# Substitutions in a minibinder against 3-dehydroquinate dehydratase

The target is 3-dehydroquinate dehydratase.

Target sequence: MSQLKRILLLNGPNLNMLGVREPTHYGSLSLKTIEQDLQSLAQQYAVELSCFQANSEEKLIEKIHQSFQQIDFIIINPAAFTHTSVALRDALLAVAIPFVEVHLSNVHKREPFRHHSYFSDVAEGVICGLGAKGYEFALQFAVSFLKK

Starting binder sequence: HNPDELEIRLEFLNTKGRPKRVRFVMGPKTGKLLIVAFAEEPFTDAQADVVIAALIRLIRAYEALQ

A model of the two together, with the target as the first chain:
């Protein structure tokens, strides 16, 4: 019997606040609801999905290290760490787990400092501007990547 | 010069009659994915189904080149 592929969803700082205020153009759902919907899709795709969110680099790095040889693919929304965190980039490189980078908004339409990502050059893909649906597309891409 | 990318472009209308656009690109040798969307409103379930189908079509085109 083959083992299920294991996918980890990582969400960086402040993403725990999704849906806490008035709905935005891209976000009418809480992070918990997004995760619940993704878990349902993961079951339909016969993959295992685990989810983790933290506001600190340390906790995200530790989670990535714990994923070494335990996780087959990472979906990451690094939030503000996209533009600042060499450490988080290096953690992903160290475990050598393939990953896709997700952003709810189109970061290229915002401040110039948001145009640079420490992750895009080493990610398997970048998905931006689709709001919460970006996570669903990231999961589909991950499943397809792992079936090869 | 760059080889042709595997590319799909989709356009929908929002409730104000303005376009929602999605551009999908995948490197034909690398398999690296880029999806960029401009939308002032969330995608409907029907629109999301079309976008997912386009992603699957793009991945199949990439696989056919391997």

All structures here are computed, and every binding outcome is estimated from them rather than measured.

## Strand 3 and the loop after it

The first mutant carries E40->L. Predicted verdict: a large loss. Binder E40 sits in a loop and has no consistent target contact, yet with leucine there the binder cannot be placed reliably on the target. The contacts do not explain this. The starting design remains the parent, the best design so far and the basis for the next mutant.

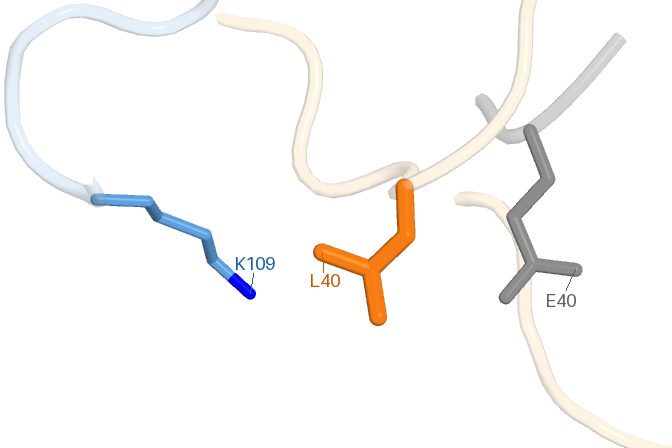
Binder E40->L near target K109, with the old side chain in gray, the new one in orange and the target in blue. Here and below, any dashes link polar atoms that lie close in one sampled model; the text counts only contacts that most of the models share.

Following A37->Q, the binder is predicted to bind much more weakly. In strand 3, A37 forms a backbone hydrogen bond with target C128 and rests against target G129 and L130. The mutant has no dependable bound arrangement, possibly because glutamine is too long for a position so close to the target's loop. Alanine stays.

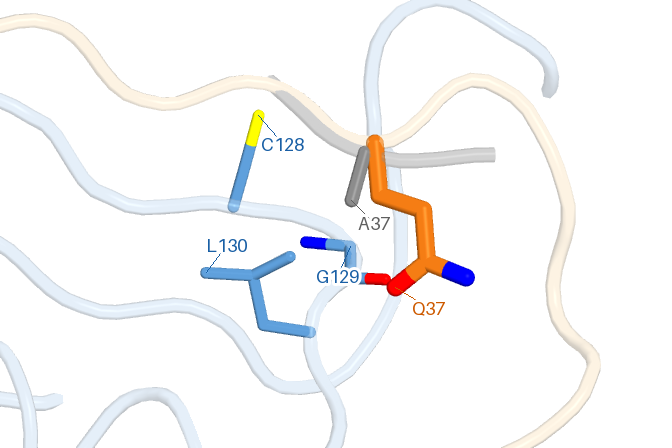
Binder A37->Q beside target C128, G129 and L130.

## Helix 1 and strands 2 and 3

Note: A48->Y is expected to strengthen the complex greatly. In helix 1, A48 touches target K133. Tyrosine keeps that contact and adds a hydrogen bond to the backbone of target L130, so its long ring and hydroxyl plausibly span a gap that alanine leaves open. Elsewhere, binder I52 gains contact with target Q140, while binder K32 leaves target E124 and binder D45 loses its salt bridge to target K133. This mutant becomes the parent.

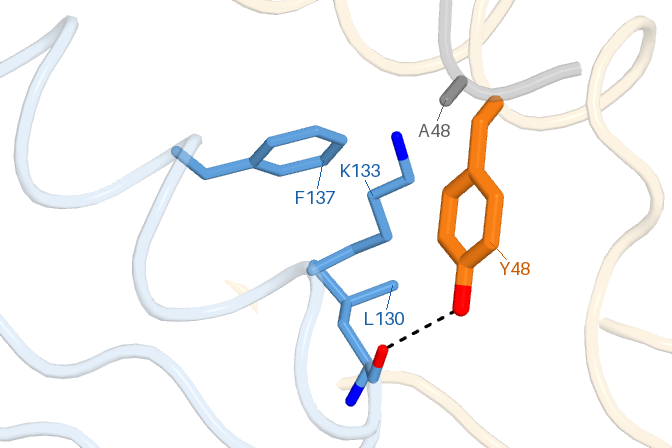
Binder A48->Y with target L130, K133 and F137.

The predicted effect of K32->S on binding is detrimental. From strand 3, K32 hydrogen-bonds to the backbone of target S120 and D121, whereas serine only grazes target E124. Serine is probably too short to reach that loop, and the parent keeps lysine.

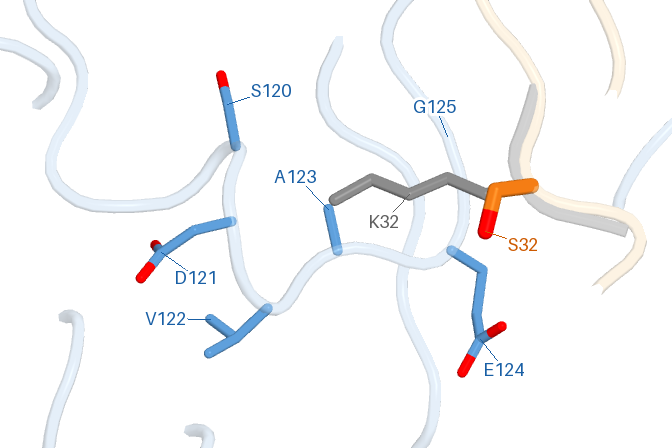
Binder K32->S alongside target S120 through G125.

V22->I likely makes the binder looser than the parent in the prediction. V22, in strand 2, only brushes target L130, and isoleucine makes fuller contact with it. The added contact does not account for the loss, though the extra methyl group might crowd its neighbors. Valine is retained.

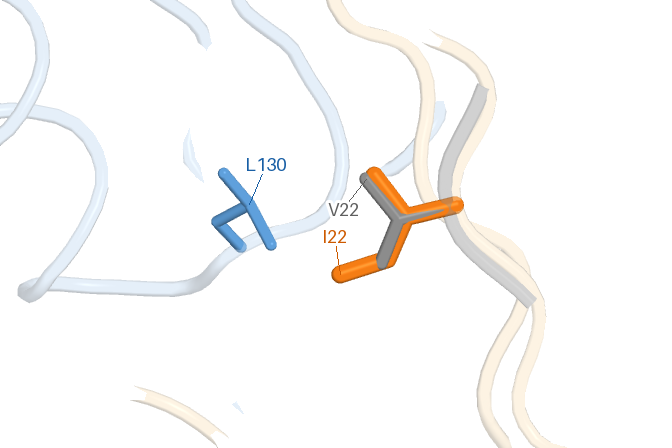
Binder V22->I next to target L130.

All told, the mutant with L33->F and A37->Q is predicted to bind far more weakly. In the parent, L33 pairs with the backbone of target E124 and V126 and lies against target I127 and F141, while A37 hydrogen-bonds through its backbone to target N106 and C128. No trustworthy complex emerges for the mutant. A37->Q has already had that effect alone, so little can be concluded about phenylalanine. Neither is kept.

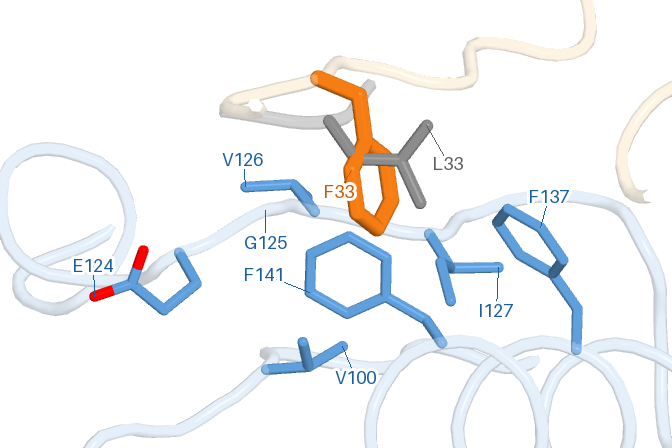
Binder L33->F among target residues including I127, F137 and F141.

Next is V51->I. Predicted verdict: a gain. Both side chains reach from helix 1 to target F137. The likely advantage is a snugger fit, since isoleucine offers the aromatic ring a little more hydrophobic surface. I51 joins Y48 in the parent.

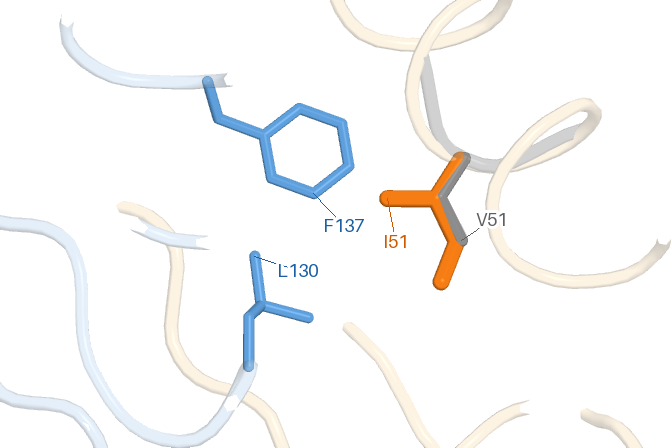
Binder V51->I with target L130 and F137.

Following L33->T, the modelled binder holds the target much more weakly. Threonine preserves the backbone bonds to target E124 and V126 and still touches target F141, but it loses target I127. Binder M26 also parts from target F141. Strand pairing alone appears insufficient here, with a short polar side chain unable to cover the hydrophobic patch as leucine does. L33 stays.

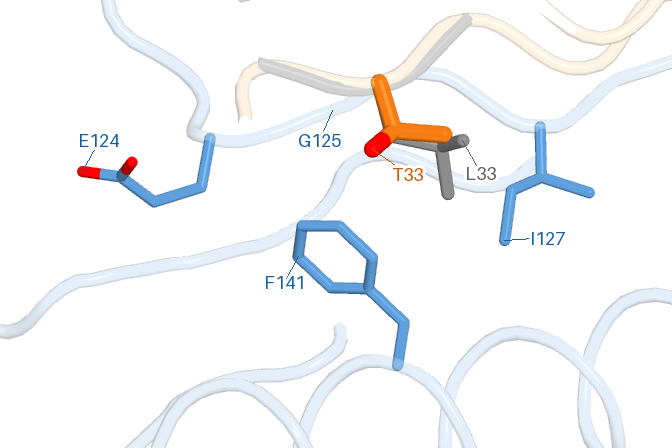
Binder L33->T with target E124, G125, I127 and F141.

## Binder positions 38 and 52

Note: F38->E and I52->M together are expected to strengthen the complex. In strand 3, F38 lies against target K109, and glutamate keeps that contact while adding a salt bridge. In helix 1, methionine meets target F137 and Q140 just as isoleucine does, though its flexible chain may settle better between them. Either substitution could be responsible, and both enter the parent.

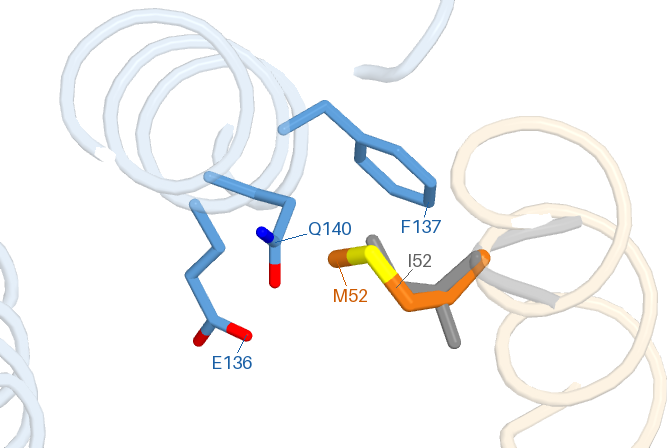
Binder I52->M with target E136, F137 and Q140.

The computed effect of E38->Q on binding is neutral. Glutamine gives up the salt bridge and only skims target N106 and K109. This suggests that the charge pair is dispensable, although it does not prove that M52 alone supplies the preceding gain. The parent keeps E38.

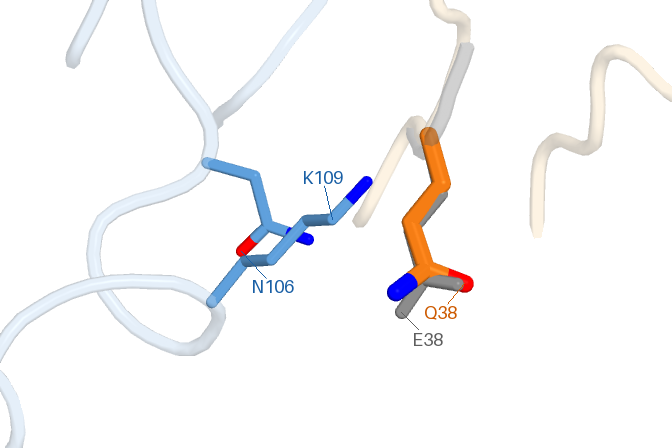
Binder E38->Q near target N106 and K109.

E38->W with M52->V likely makes a much looser binder than the parent, as modelled. Tryptophan leans on target K109 without a salt bridge, and valine keeps target F137 but falls short of target Q140. Binder I51 loses target L130 and binder L55 loses target Q140, although the backbone of binder A37 gains a hydrogen bond to target N106. Short, beta-branched valine may unsettle the helix face, but the bulky tryptophan could also contribute. Both are dropped.

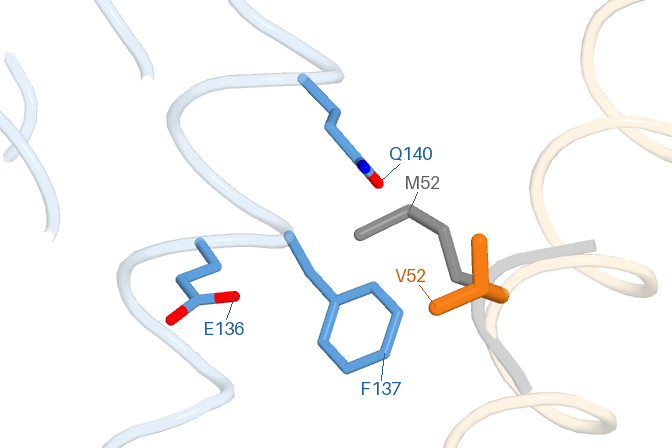
Binder M52->V with target E136, F137 and Q140.

## The rim of the interface and beyond

All told, the G31->M mutant is predicted to bind no differently. G31, in strand 3, makes only glancing contact with target E124 and F141. Methionine extends across target F141, S144, F145 and K148, and binder K32 gains a hydrogen bond to the backbone of target A123. These additions bring no evident benefit, and glycine remains.

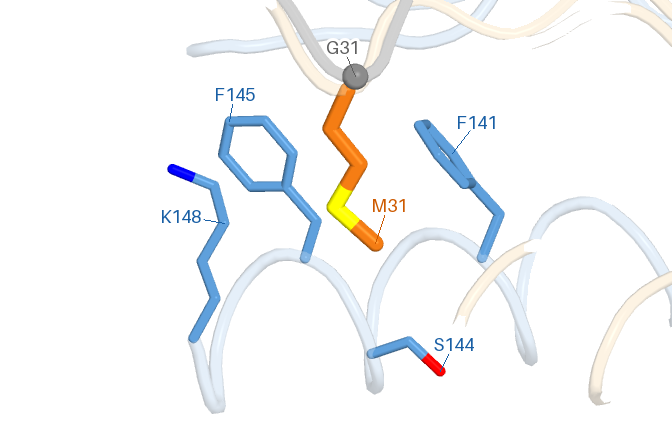
Binder G31->M with target F141, S144, F145 and K148.

F24->L and I59->M are assessed together. Predicted verdict: neutral. Binder position 24, in strand 2, has no lasting target contact with either residue. In helix 1, I59 touches target S144, and methionine adds target F141. Meanwhile binder M26 loses F141, and target L130 gains binder I35 but loses binder I51. The packing seems merely redistributed, and the parent is unchanged.

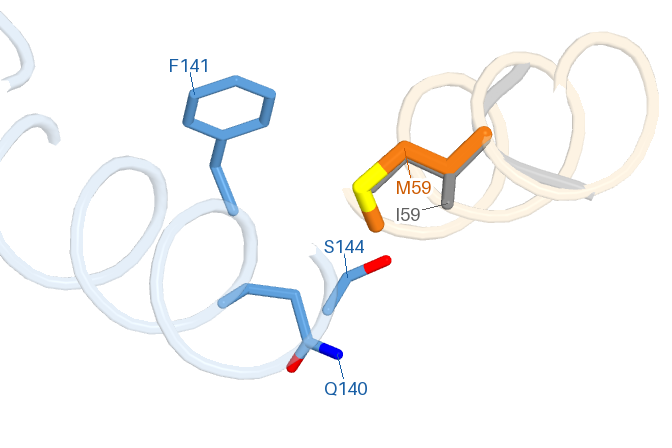
Binder I59->M with target Q140, F141 and S144.

Following A46->E, the binder is expected to bind about as strongly as before. Neither residue at this helix 1 position engages the target consistently, which probably explains why the new charge is tolerated. It is not carried forward.

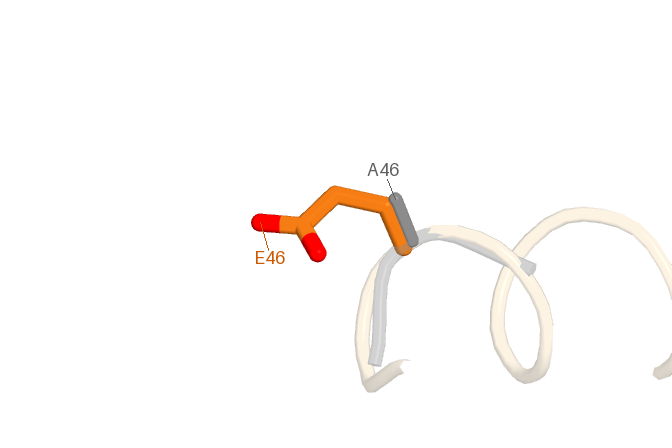
Binder A46->E, with no target residue close enough to draw.

Note: N14->D is expected to leave the complex about as stable as it was. In strand 1, asparagine and the similarly sized aspartate both lack a regular target partner. N14 stays.

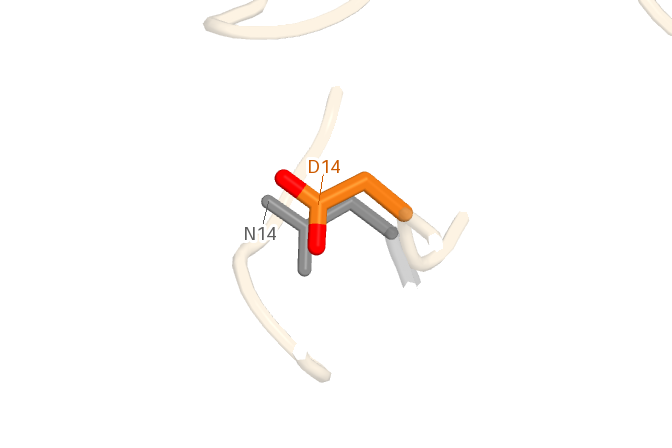
Binder N14->D, with no target residue in drawing range.

The effect of I59->Q on predicted binding is neutral. Glutamine exchanges isoleucine's contact with target S144 for a hydrogen bond to target Q140, while binder M26 and L55 lose target F141 and Q140, respectively. The polar bond may offset the lost packing. The parent retains I59.

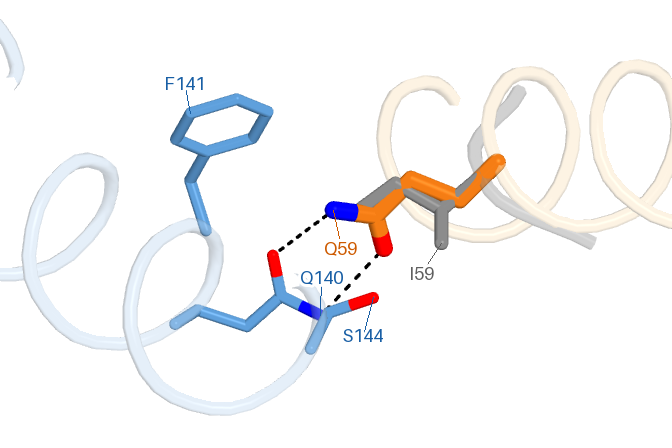
Binder I59->Q with target Q140, F141 and S144.

## Strand 3 against the target's loops

A37->Y with P42->Y likely makes the binder far looser than the parent, by prediction. Y37 retains the backbone bond to target C128 and the contacts with target G129 and L130. In the binder's loop, Y42 touches target Y26 as proline does and adds a hydrogen bond to the backbone of target H25. However, binder V36 loses target C128, and binder Y48 and I51 lose target L130, which binder I35 now touches. Crowding at position 37 would fit the A37->Q result, but neither tyrosine is tested alone. Both are discarded.

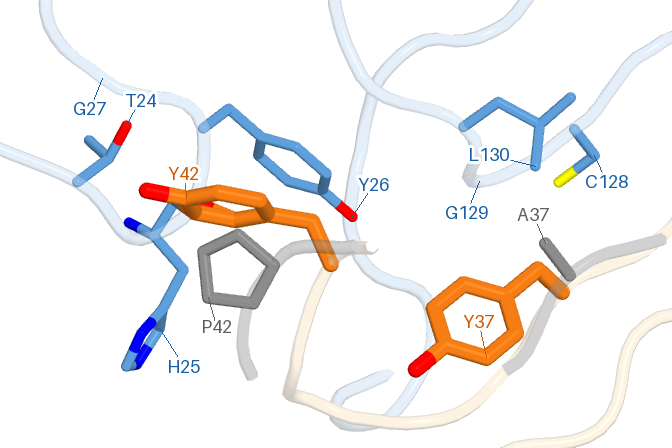
Binder A37->Y and P42->Y with target T24 through G27 and C128 through L130.

All told, the mutant with N14->D and A37->G is computed to bind much like the parent. Binder position 14 again has no stable target contact. Glycine keeps the backbone bond to target C128 but gives up alanine's packing against target G129 and L130. Binder V22 now meets L130, and binder E40 forms a salt bridge with target K109, perhaps in compensation. Small size seems to matter more at position 37 than the methyl group itself. Neither substitution is adopted.

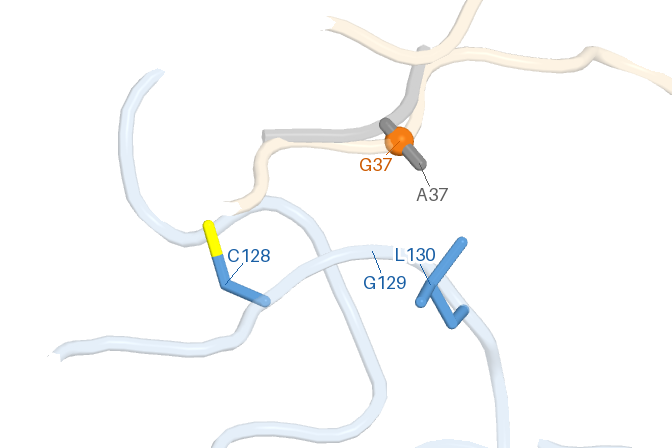
Binder A37->G beside target C128, G129 and L130.

K32->Q is assessed. Predicted verdict: neutral. Lysine's hydrogen bonds to the backbone of target S120 and D121 give way to one with the backbone of target A123, plus contact with target E124. Taken with the serine mutant, this suggests that reaching the target's backbone with a hydrogen bond donor matters more than positive charge. K32 stays.

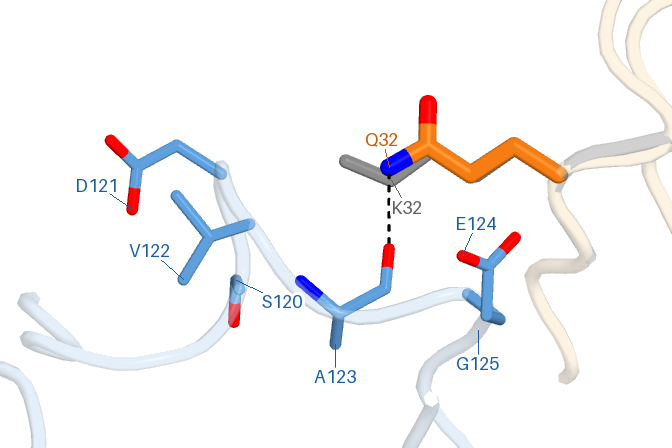
Binder K32->Q alongside target S120 through G125.

## The whole interface

The best design carries F38->E, A48->Y, V51->I and I52->M. It is predicted to bind far better than the start, with a confidently modelled interface.

Final binder sequence: HNPDELEIRLEFLNTKGRPKRVRFVMGPKTGKLLIVAEAEEPFTDAQYDVIMAALIRLIRAYEALQ

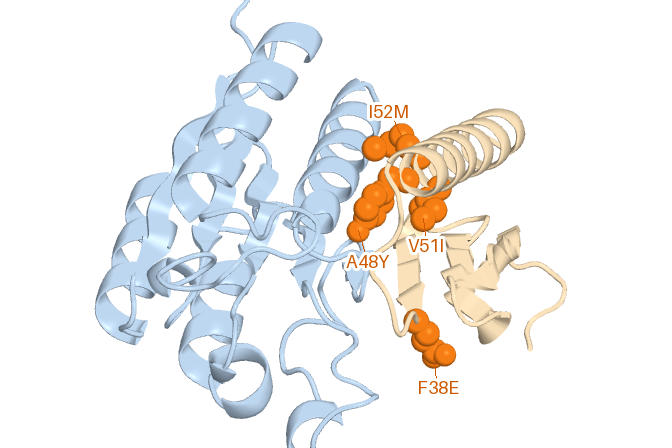
The final complex, with the target in pale blue, the binder in pale orange and the side chains that differ from the start as orange spheres.

The predictions favor a binder strand that pairs with the target's backbone, joining binder L33, I35 and A37 to target E124, V126 and C128. Along it, they favor hydrophobic leucine at 33 to cover target I127 and F141, a small alanine or glycine at 37, and a long hydrogen bond donor, lysine or glutamine, at 32. Glutamate and glutamine serve about equally at 38.

On the binder's helix, they favor ample side chains around target L130 and F137: tyrosine at 48, which also bonds to the target's backbone, and isoleucine at 51. Methionine at 52 is supported too, though only by paired substitutions. Binder positions 14, 24, 31, 46 and 59 tolerate the changes tried without a predicted gain.

The predictions disfavor bulk at binder position 37, short polar residues at 32 and 33, isoleucine at 22, leucine in place of E40, and W38 combined with V52. Extra contact is an unreliable guide by itself, since it accompanies a predicted gain at binder position 48, no change at 31 and a loss at 22.